Sequence variants of a minibinder against a PRISE-like Rossmann-fold domain-containing protein

Target, a PRISE-like Rossmann-fold domain-containing protein from Mesangiospermae (possibly a single domain of it): MASHAPSLSYSVHRSSIIIGASPRSVHNTLLTLAVYATICRHEGSRFRYPGTRYTWEHFCDMSNARVLAQQHIWAAVTAQCKNQAFNCTNGDVFTWKSLWKVLCDIFDLEFLPFDESTDEFDVVGIMKNKGKVWDEIVEKYGLHKINLEEITCFEALNNVLDFKFQHVCSMNKSREFGFYGYIDTLKSIGMWVEKLRDMKVIP

Starting minibinder, 74 residues: HDIPLFEYEMDTEDDDGNLLHARLVAVYRVEGGRRYIVITIRFRDPDGRLVRLAVRVRDLDSPSNEFVQLVADL

Folding the sequences together gives this model.
């Protein structure tokens, strides 16, 4: 009688801010930003940065869903990854100022200087009252029908933008083990926005 | 209920050079009052047979940003 048991191994992967083109995500920061920008564009309101000066000026990294997926798959088929821990980020860094400029260009919004009164700007509270506005946008553009609270998470956005420390990681260990996946964080923003448009998630 | 986050597919090879098709699905899951990202990767041989399963879980209520991956050969 032949028998076998599954063999088990493990690896650890440390992510940063996860981004990707999902039609629904409480943890897709880009989707929340795209919806926020869309609402501001629709209403003609100012696209105010809701984070702190610290995150505006200091370096951060992201984990694009493609790079995250590629490294997880690679580690699952590469025996030398057993009992190893890796960082999994895009391989570059950005400031939220630089990313905000990209969003303004993509959504045709005025780029505003950093506003020292940001502590009084409650994006979570403001967006709680925008569900009907979002429903109007969905109807106007024939978008995939999903309500604002299902498609976004402004509390998670605030947590990301209120971090008091630079989250930057080295991808050197993954490179040394043979993983070479990478993506240009800022260029990938436009690519994912176009994907969201193609999926009828945003106008 | 699972909320979809992202999916990805690619062709790859194991360490022995066997061809595999990988399909990765990531979901958000609330279980026992805790929030998780769960990644499942299914690997199929050229005949379509499932030959490997990898499951990853990140506990979003933990201070750790780590995914712990378990890989099982089938």
């Amino acid at each position: 009688m032949a028998s076998h048991a599954p063999s088990l191994s493990y690896s650890v992967h440390r992510s940063s801010i996860i981004i990707g083109a999902s039609p629904r995500s409480v943890h897709n920061t880009l989707l929340t930003l795209a919806v926020y920008a869309t609402i501001c564009r629709h209403e003609g309101s100012r696209f105010r940065y809701p984070g702190t000066r610290y995150t505006w000026e200091h370096f951060c990294d992201m984990s694009n869903a493609r790079v995250l997926a590629q490294q997880h798959i690679w580690a699952a088929v590469t025996a030398q990854c057993k009992n190893q821990a890796f960082n999994c980020t895009n391989g570059d860094v950005f400031t939220w100022k630089s990313l905000w400029k990209v969003l303004c260009d993509i959504f045709d919004l005025e780029f505003l200087p950093f506003d020292e009164s940001t502590d009084e700007f409650d994006v979570v509270g403001i967006m709680k009252n925008k569900g009907k506005v979002w429903d109007e946008i969905v109807e106007k553009y024939g978008l995939h029908k999903i309500n604002l609270e299902e498609i976004t998470c402004f509390e998670a956005l605030n947590n990301v933008l209120d971090f008091k420390f630079q989250h930057v990681c080295s991808m050197n260990k993954s490179r040394e083990f043979g993983f070479y996946g990478y993506i240009d964080t800022l260029k990938s923003i436009g690519m994912w926005v176009e994907k969201l448009r193609d999926m009828k998630v945003i106008p | 209920h699972d909320i979809p986050l992202f999916e990805y597919e690619m062709d790859t090879e194991d360490d022995d050079g066997n061809l595999l098709h990988a399909r990765l699905v990531a979901v958000y899951r609330v279980e026992g009052g805790r929030r998780y990202i769960v990644i499942t990767i299914r690997f199929r041989d050229p005949d379509g047979r499932l030959v490997r399963l990898a499951v990853r879980v990140r506990d979003l209520d933990s201070p750790s940003n780590e995914f712990v991956q378990l890989v099982a050969d089938l």

The site has two main parts. The target strand from Ser7 to Arg14 pairs with the binder's fifth strand through backbone hydrogen bonds, and the target helix around Ala69, His72, Ile73, Ala76 and Val77 lies against mostly hydrophobic side chains of the binder's sheet. Target loop residues from Ser15 to His27 border the site. All structures and binding effects are computational predictions, with none measured. Each trial modifies the best design so far, called the parent sequence, and is compared with it.

Trial 1 introduces Glu13Arg/Ile37Gln, and predicted affinity rises. Binder position 13, in the first strand, only grazes target Val77 with either side chain. In the third strand, Ile37 brushes target Ile18, whereas Gln37 has no consistent partner. A few contacts elsewhere disappear, including the hydrogen bond from binder Arg58 to target Ser15, so the contacts do not explain the gain. Both changes enter the parent sequence.

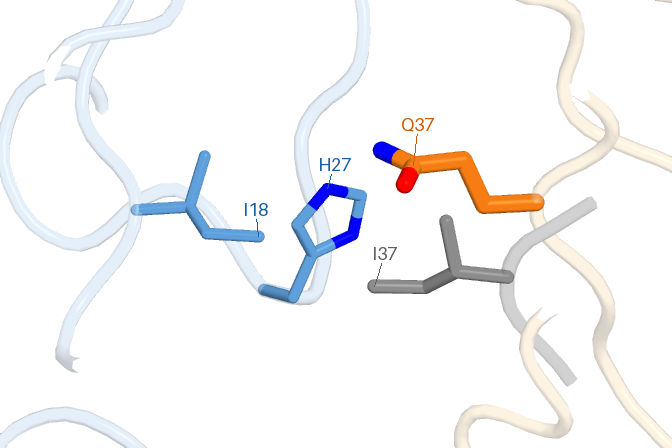
Ile37Gln near target Ile18 and His27, with the old side chain in gray, the new one in orange and target residues in blue. Dashes in these pictures mark polar contacts in a single prediction; the discussion ignores those that don't recur across predictions.

In trial 2, Pro4Val/Asp15Ser leaves predicted affinity about the same. Binder position 4 skims the target loop before and after. Asp15, in a binder loop, rests against target Thr78 and Ala79 and hydrogen bonds to the Ala79 backbone. Serine gives up that packing but keeps the bond and adds others to the target Val77 backbone, plausibly an even exchange. The parent sequence is retained.

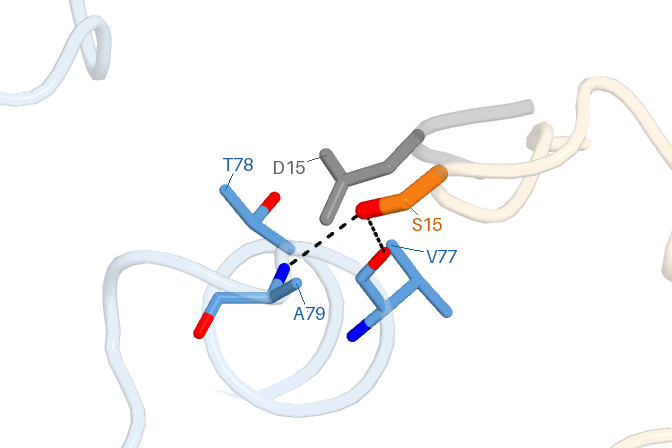
Asp15Ser beside target Val77, Thr78 and Ala79.

Trial 3, Asp15Ala/Val71Met, is predicted to diminish binding sharply. Alanine loses the loop's contacts with target Thr78 and Ala79. In the fifth strand, Met71 still touches target Ala76 but lacks valine's backbone pairing with target Ser9, and contacts shift elsewhere. The longer side chain may pry the paired strands apart, although its effect cannot be separated from that of the alanine. Neither change is kept.

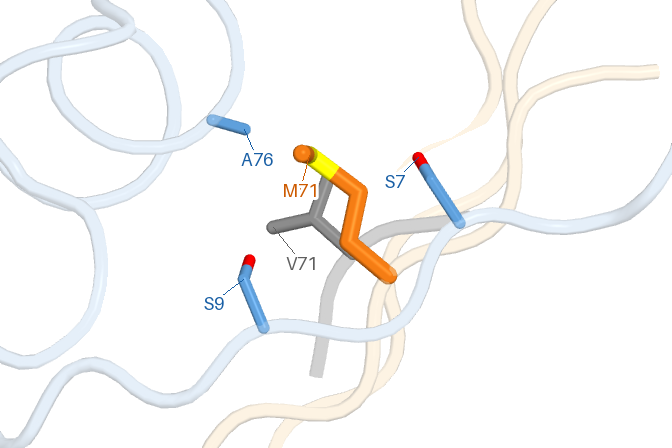
Val71Met with target Ser7, Ser9 and Ala76.

With Ile3Asn/Glu66Lys in trial 4, predicted affinity holds steady. Asn3, in the first strand, loses isoleucine's contact with target Arg24. In the fifth strand, Lys66 gives up glutamate's salt bridge to target Arg14 and its close packing against target Val12 and Arg14. These interactions appear to contribute little, and the parent sequence stands.

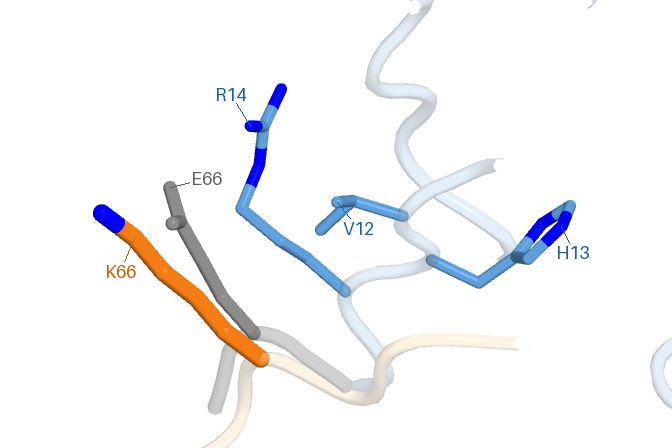
Glu66Lys alongside target Val12, His13 and Arg14.

Trial 5 tests Phe6Met/Glu66Tyr, with no appreciable effect on predicted binding. Methionine takes over the first-strand phenylalanine's contact with target Ala65. Tyrosine cannot form the salt bridge but still lies against target Val12 and Arg14, again suggesting that binder position 66 need not be acidic. The changes are set aside.

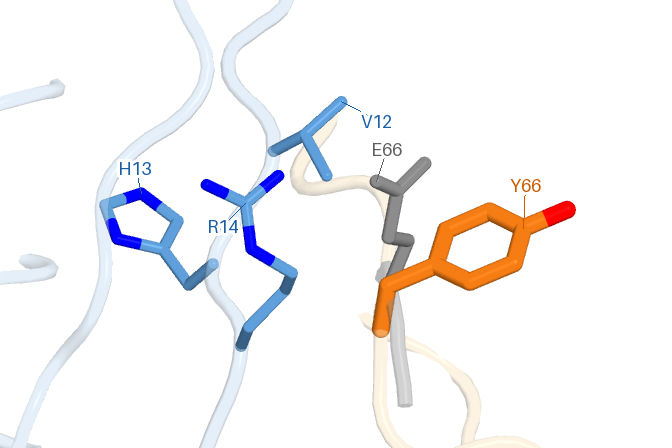
Glu66Tyr alongside target Val12, His13 and Arg14.

Trial 6, Arg56Ala/Asp73Ile, is predicted to boost binding. Arg56, in the fourth strand, packs against and hydrogen bonds to target His72, which alanine scarcely reaches. At the end of the fifth strand, isoleucine keeps the backbone pairing with target Ser7 but drops aspartate's additional hydrogen bond. Meanwhile, binder Ile3 and Phe6 gain contacts with target Val26 and Leu68, and binder Leu5 pairs with the target Ser22 backbone, while contacts with target His27 and Tyr10 are lost. Removing charged groups may lower the cost of shedding water or let the sheet settle differently, but neither change can be credited alone. Both are carried forward.

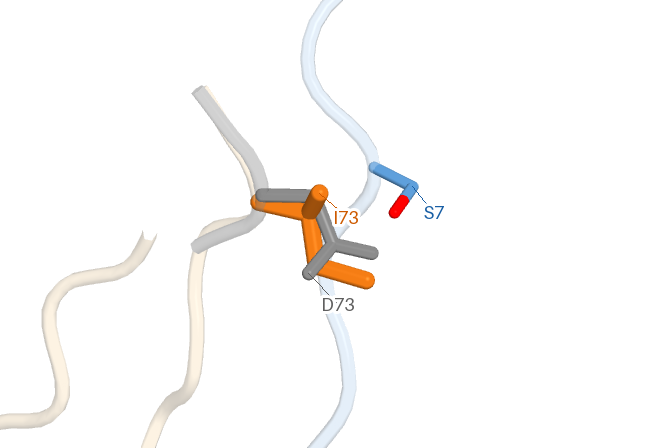
Asp73Ile next to target Ser7.

In trial 7, Thr12Leu/Asp15Thr leaves predicted affinity essentially unchanged. Leucine covers the same target residues, Ile73 and Val77, as the first-strand threonine it replaces. Thr15 loses the contacts with target Thr78 and Ala79 at no evident cost, which points to Val71Met as the likelier cause of the drop in trial 3. The parent sequence remains in place.

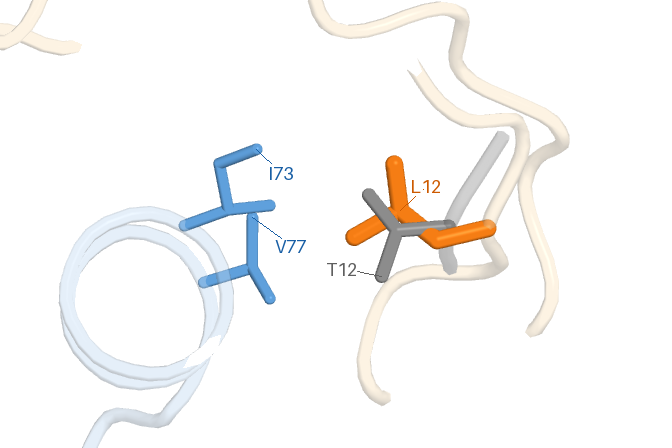
Thr12Leu with target Ile73 and Val77.

Trial 8 makes Ile3Tyr/Ile73Tyr, and predicted binding stays level. Tyr3 meets target Val26 as isoleucine does. Binder Tyr73 preserves the backbone pairing with target Ser7, packs against that serine and adds a hydrogen bond to target Ser9, while binder Arg52 loses contact with target Val77. The larger rings seem to fit without net benefit and are not adopted.

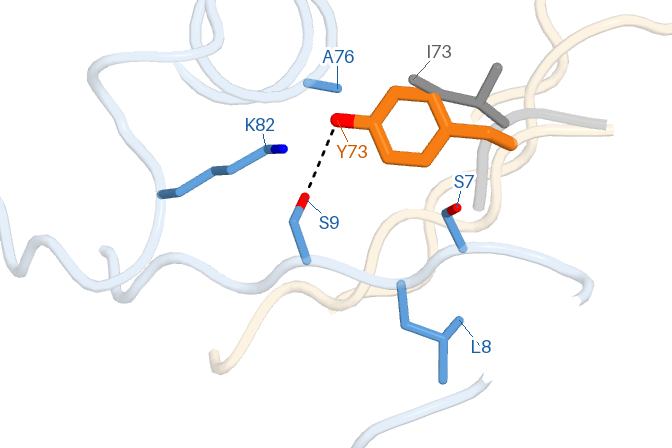
Binder Ile73Tyr among target Ser7, Leu8, Ser9, Ala76 and Lys82.

Tyr28His/Gln69Met, in trial 9, makes little difference to predicted affinity. Either ring at position 28, in the second strand, touches target Val26. In the fifth strand, Met69 stays paired with target Ser11 and trades glutamine's hydrogen bond to the target His72 backbone for wider packing across target His13, His72, Ala75 and Ala76. Nonpolar contact may offset the lost bond. The parent sequence is unchanged.

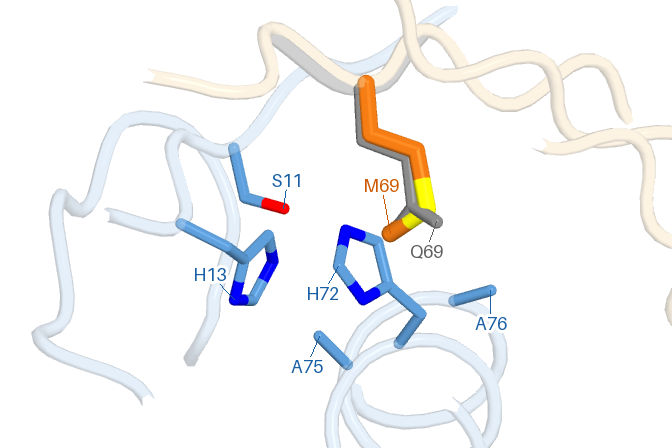
Gln69Met among target Ser11, His13, His72, Ala75 and Ala76.

Trial 10, Asp15Glu/Val71Ser, is predicted neither to boost nor to diminish binding. Glu15 touches target Ala79 without aspartate's hydrogen bond. Ser71 retains both the contact with target Ala76 and the backbone pairing with target Ser9, to which it adds another hydrogen bond. Compact size thus seems to matter more than hydrophobicity at binder position 71. Neither change is carried forward.

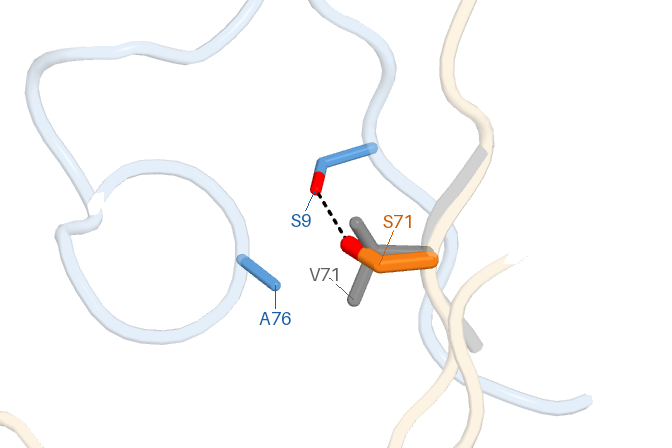
Val71Ser with target Ser9 and Ala76.

Trial 11 introduces Val68His/Gln69Trp, and predicted affinity falls steeply. Val68 has only marginal target contact, whereas His68 packs against and hydrogen bonds to target Tyr10. Trp69 keeps the pairing with target Ser11 and lies against target Ser11, His13 and His72, with a hydrogen bond to the last. Farther away, however, binder Ile3 and Tyr28 lose target Val26, and binder Tyr8 loses target Ile73. A rigid indole between the target strand and helix may displace the rest of the sheet, though the histidine could also contribute. The pair is discarded.

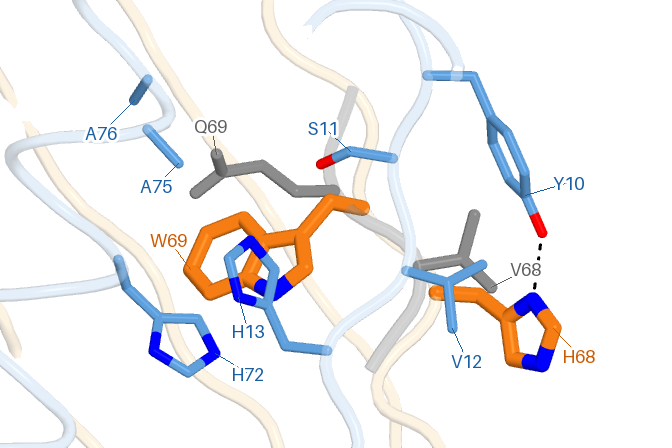
Val68His/Gln69Trp with target Tyr10 to His13, His72, Ala75 and Ala76.

In trial 12, Met10Gln/Ile41Leu gives much the same predicted affinity as the parent sequence. Gln10, in the first strand, still rests on target Ile73, presumably through its methylene groups. Leu41 preserves the third strand's hydrophobic contact with target His72 and Ile73, although binder Leu24 slips off the latter. The changes are not kept.

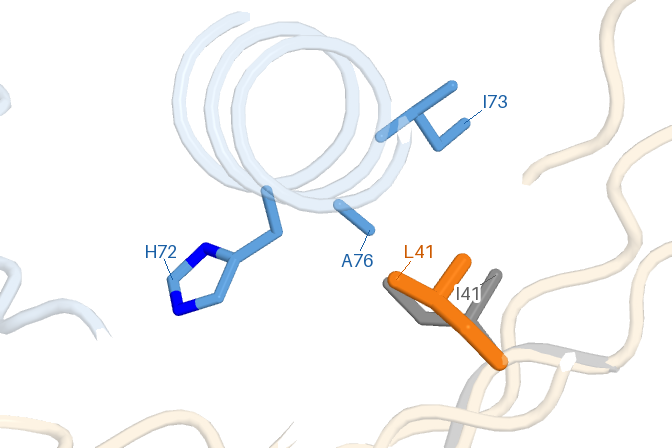
Ile41Leu with target His72, Ile73 and Ala76.

Trial 13 tests Arg13Phe/Ala54Val, and predicted binding hardly moves. Binder positions 13 and 54 remain at the fringes of target Val77 and Ala76, respectively. Added hydrophobicity probably offers little where it makes no close contact, and the parent sequence stands.

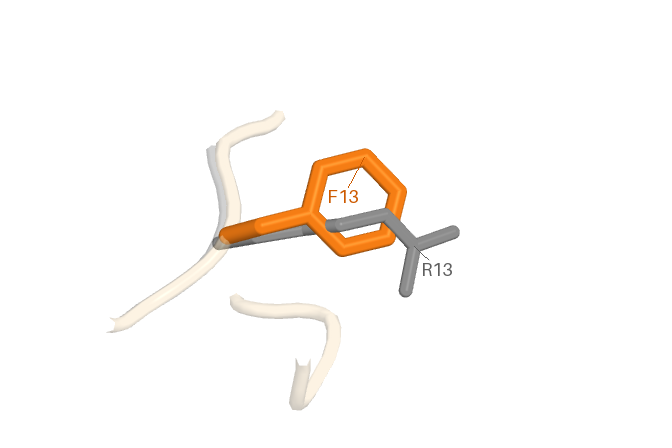
Arg13Phe, with no target residue near enough to be drawn.

Arg52Tyr/Ile73Asn, in trial 14, is predicted to leave binding about as it is. In the fourth strand, Tyr52 keeps arginine's contact with target Val77 but not its hydrogen bond to the target Ala76 backbone, and binder Thr12 loses its packing against that valine. Asn73 still pairs with target Ser7, as befits a bond made by the main chain. Both changes are dropped.

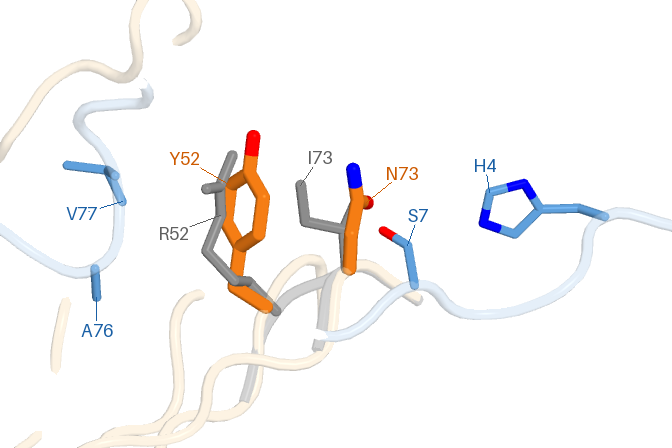
Arg52Tyr/Ile73Asn with target His4, Ser7, Ala76 and Val77.

With Asp14Glu/Leu24Val in trial 15, predicted affinity shows no clear shift. Either acid at binder position 14 only brushes target Val77. In the second strand, valine reaches target Ala69 and Ile73 as leucine does, so a shorter aliphatic side chain appears sufficient. The parent sequence is retained.

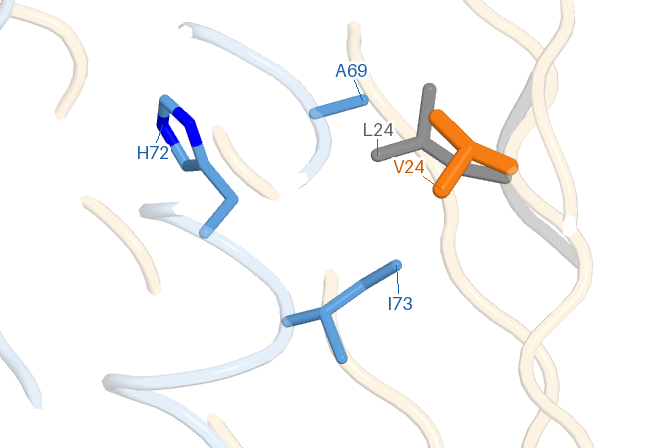
Leu24Val with target Ala69, His72 and Ile73.

Trial 16, Leu70Phe/Ile73Asp, has a neutral effect on predicted binding. Phe70 extends the fifth strand's contact from target Tyr10 to target Leu8, and Asp73 maintains the pairing with target Ser7. Restoring aspartate carries no evident penalty, hinting that Arg56Ala matters more in trial 6, though phenylalanine could mask a loss. Neither change is adopted.

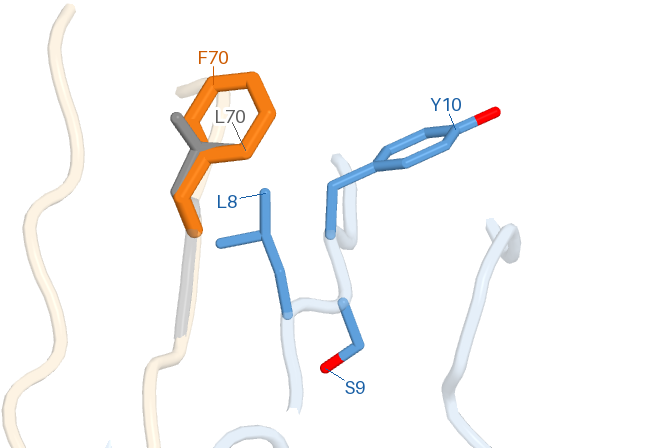
Leu70Phe alongside target Leu8, Ser9 and Tyr10.

Trial 17 combines Gln69Met/Leu70Phe, and predicted affinity stays about the same. Met69 again exchanges a hydrogen bond for broader packing on target His13, His72, Ala75 and Ala76, while Phe70, like leucine, contacts only target Tyr10. The parent sequence remains in place.

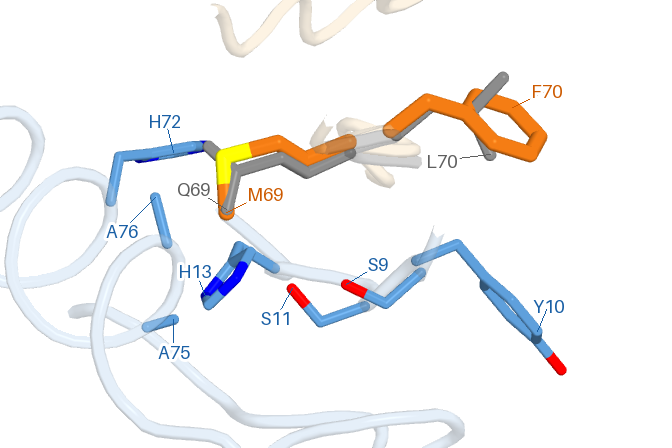
Gln69Met/Leu70Phe with target Ser9 to Ser11, His13, His72, Ala75 and Ala76.

The best design is that of trial 6, carrying Glu13Arg/Ile37Gln/Arg56Ala/Asp73Ile. Its interface is modelled with confidence, and its predicted binding is far better than that of the starting design.

Best sequence: HDIPLFEYEMDTRDDDGNLLHARLVAVYRVEGGRRYQVITIRFRDPDGRLVRLAVAVRDLDSPSNEFVQLVAIL

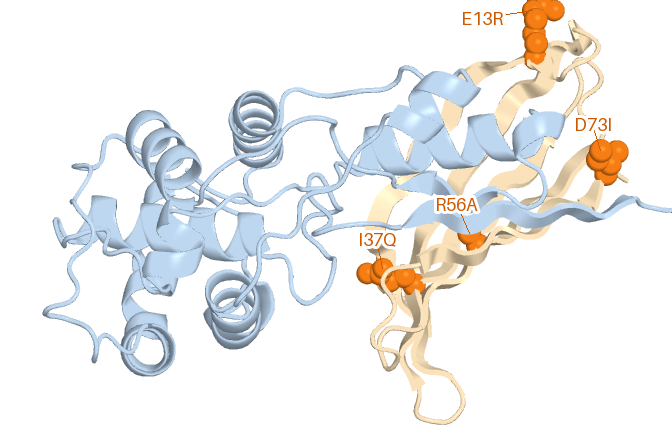
The whole final complex, with the target in pale blue, the binder in pale orange and side chains that differ from the start as orange spheres.

The predictions favor a binder whose positions 67, 69, 71 and 73 keep unbroken backbone pairing with target His13, Ser11, Ser9 and Ser7. Position 71 suits a compact residue such as valine or serine, position 69 a flexible one such as glutamine or methionine, and position 73 accepts varied side chains. Against the target helix, the models place a largely aliphatic and aromatic face of binder Phe6, Tyr8, Met10, Leu24, Ile39, Ile41 and Phe43, with conservative replacements tolerated at 24 and 41. Binder Ile3 and Tyr28 cover target Val26.

The favored design also has alanine at 56, near target His72, with Arg13, Gln37 and Ile73 in the binder, though these gains are seen only in pairs. The salt bridge from binder Glu66 and the loop contacts of binder Asp15 appear dispensable. The predictions argue against Val71Met and Gln69Trp, at least with their accompanying changes, and more generally against bulk on the fifth strand that costs backbone pairing or packing elsewhere on the sheet.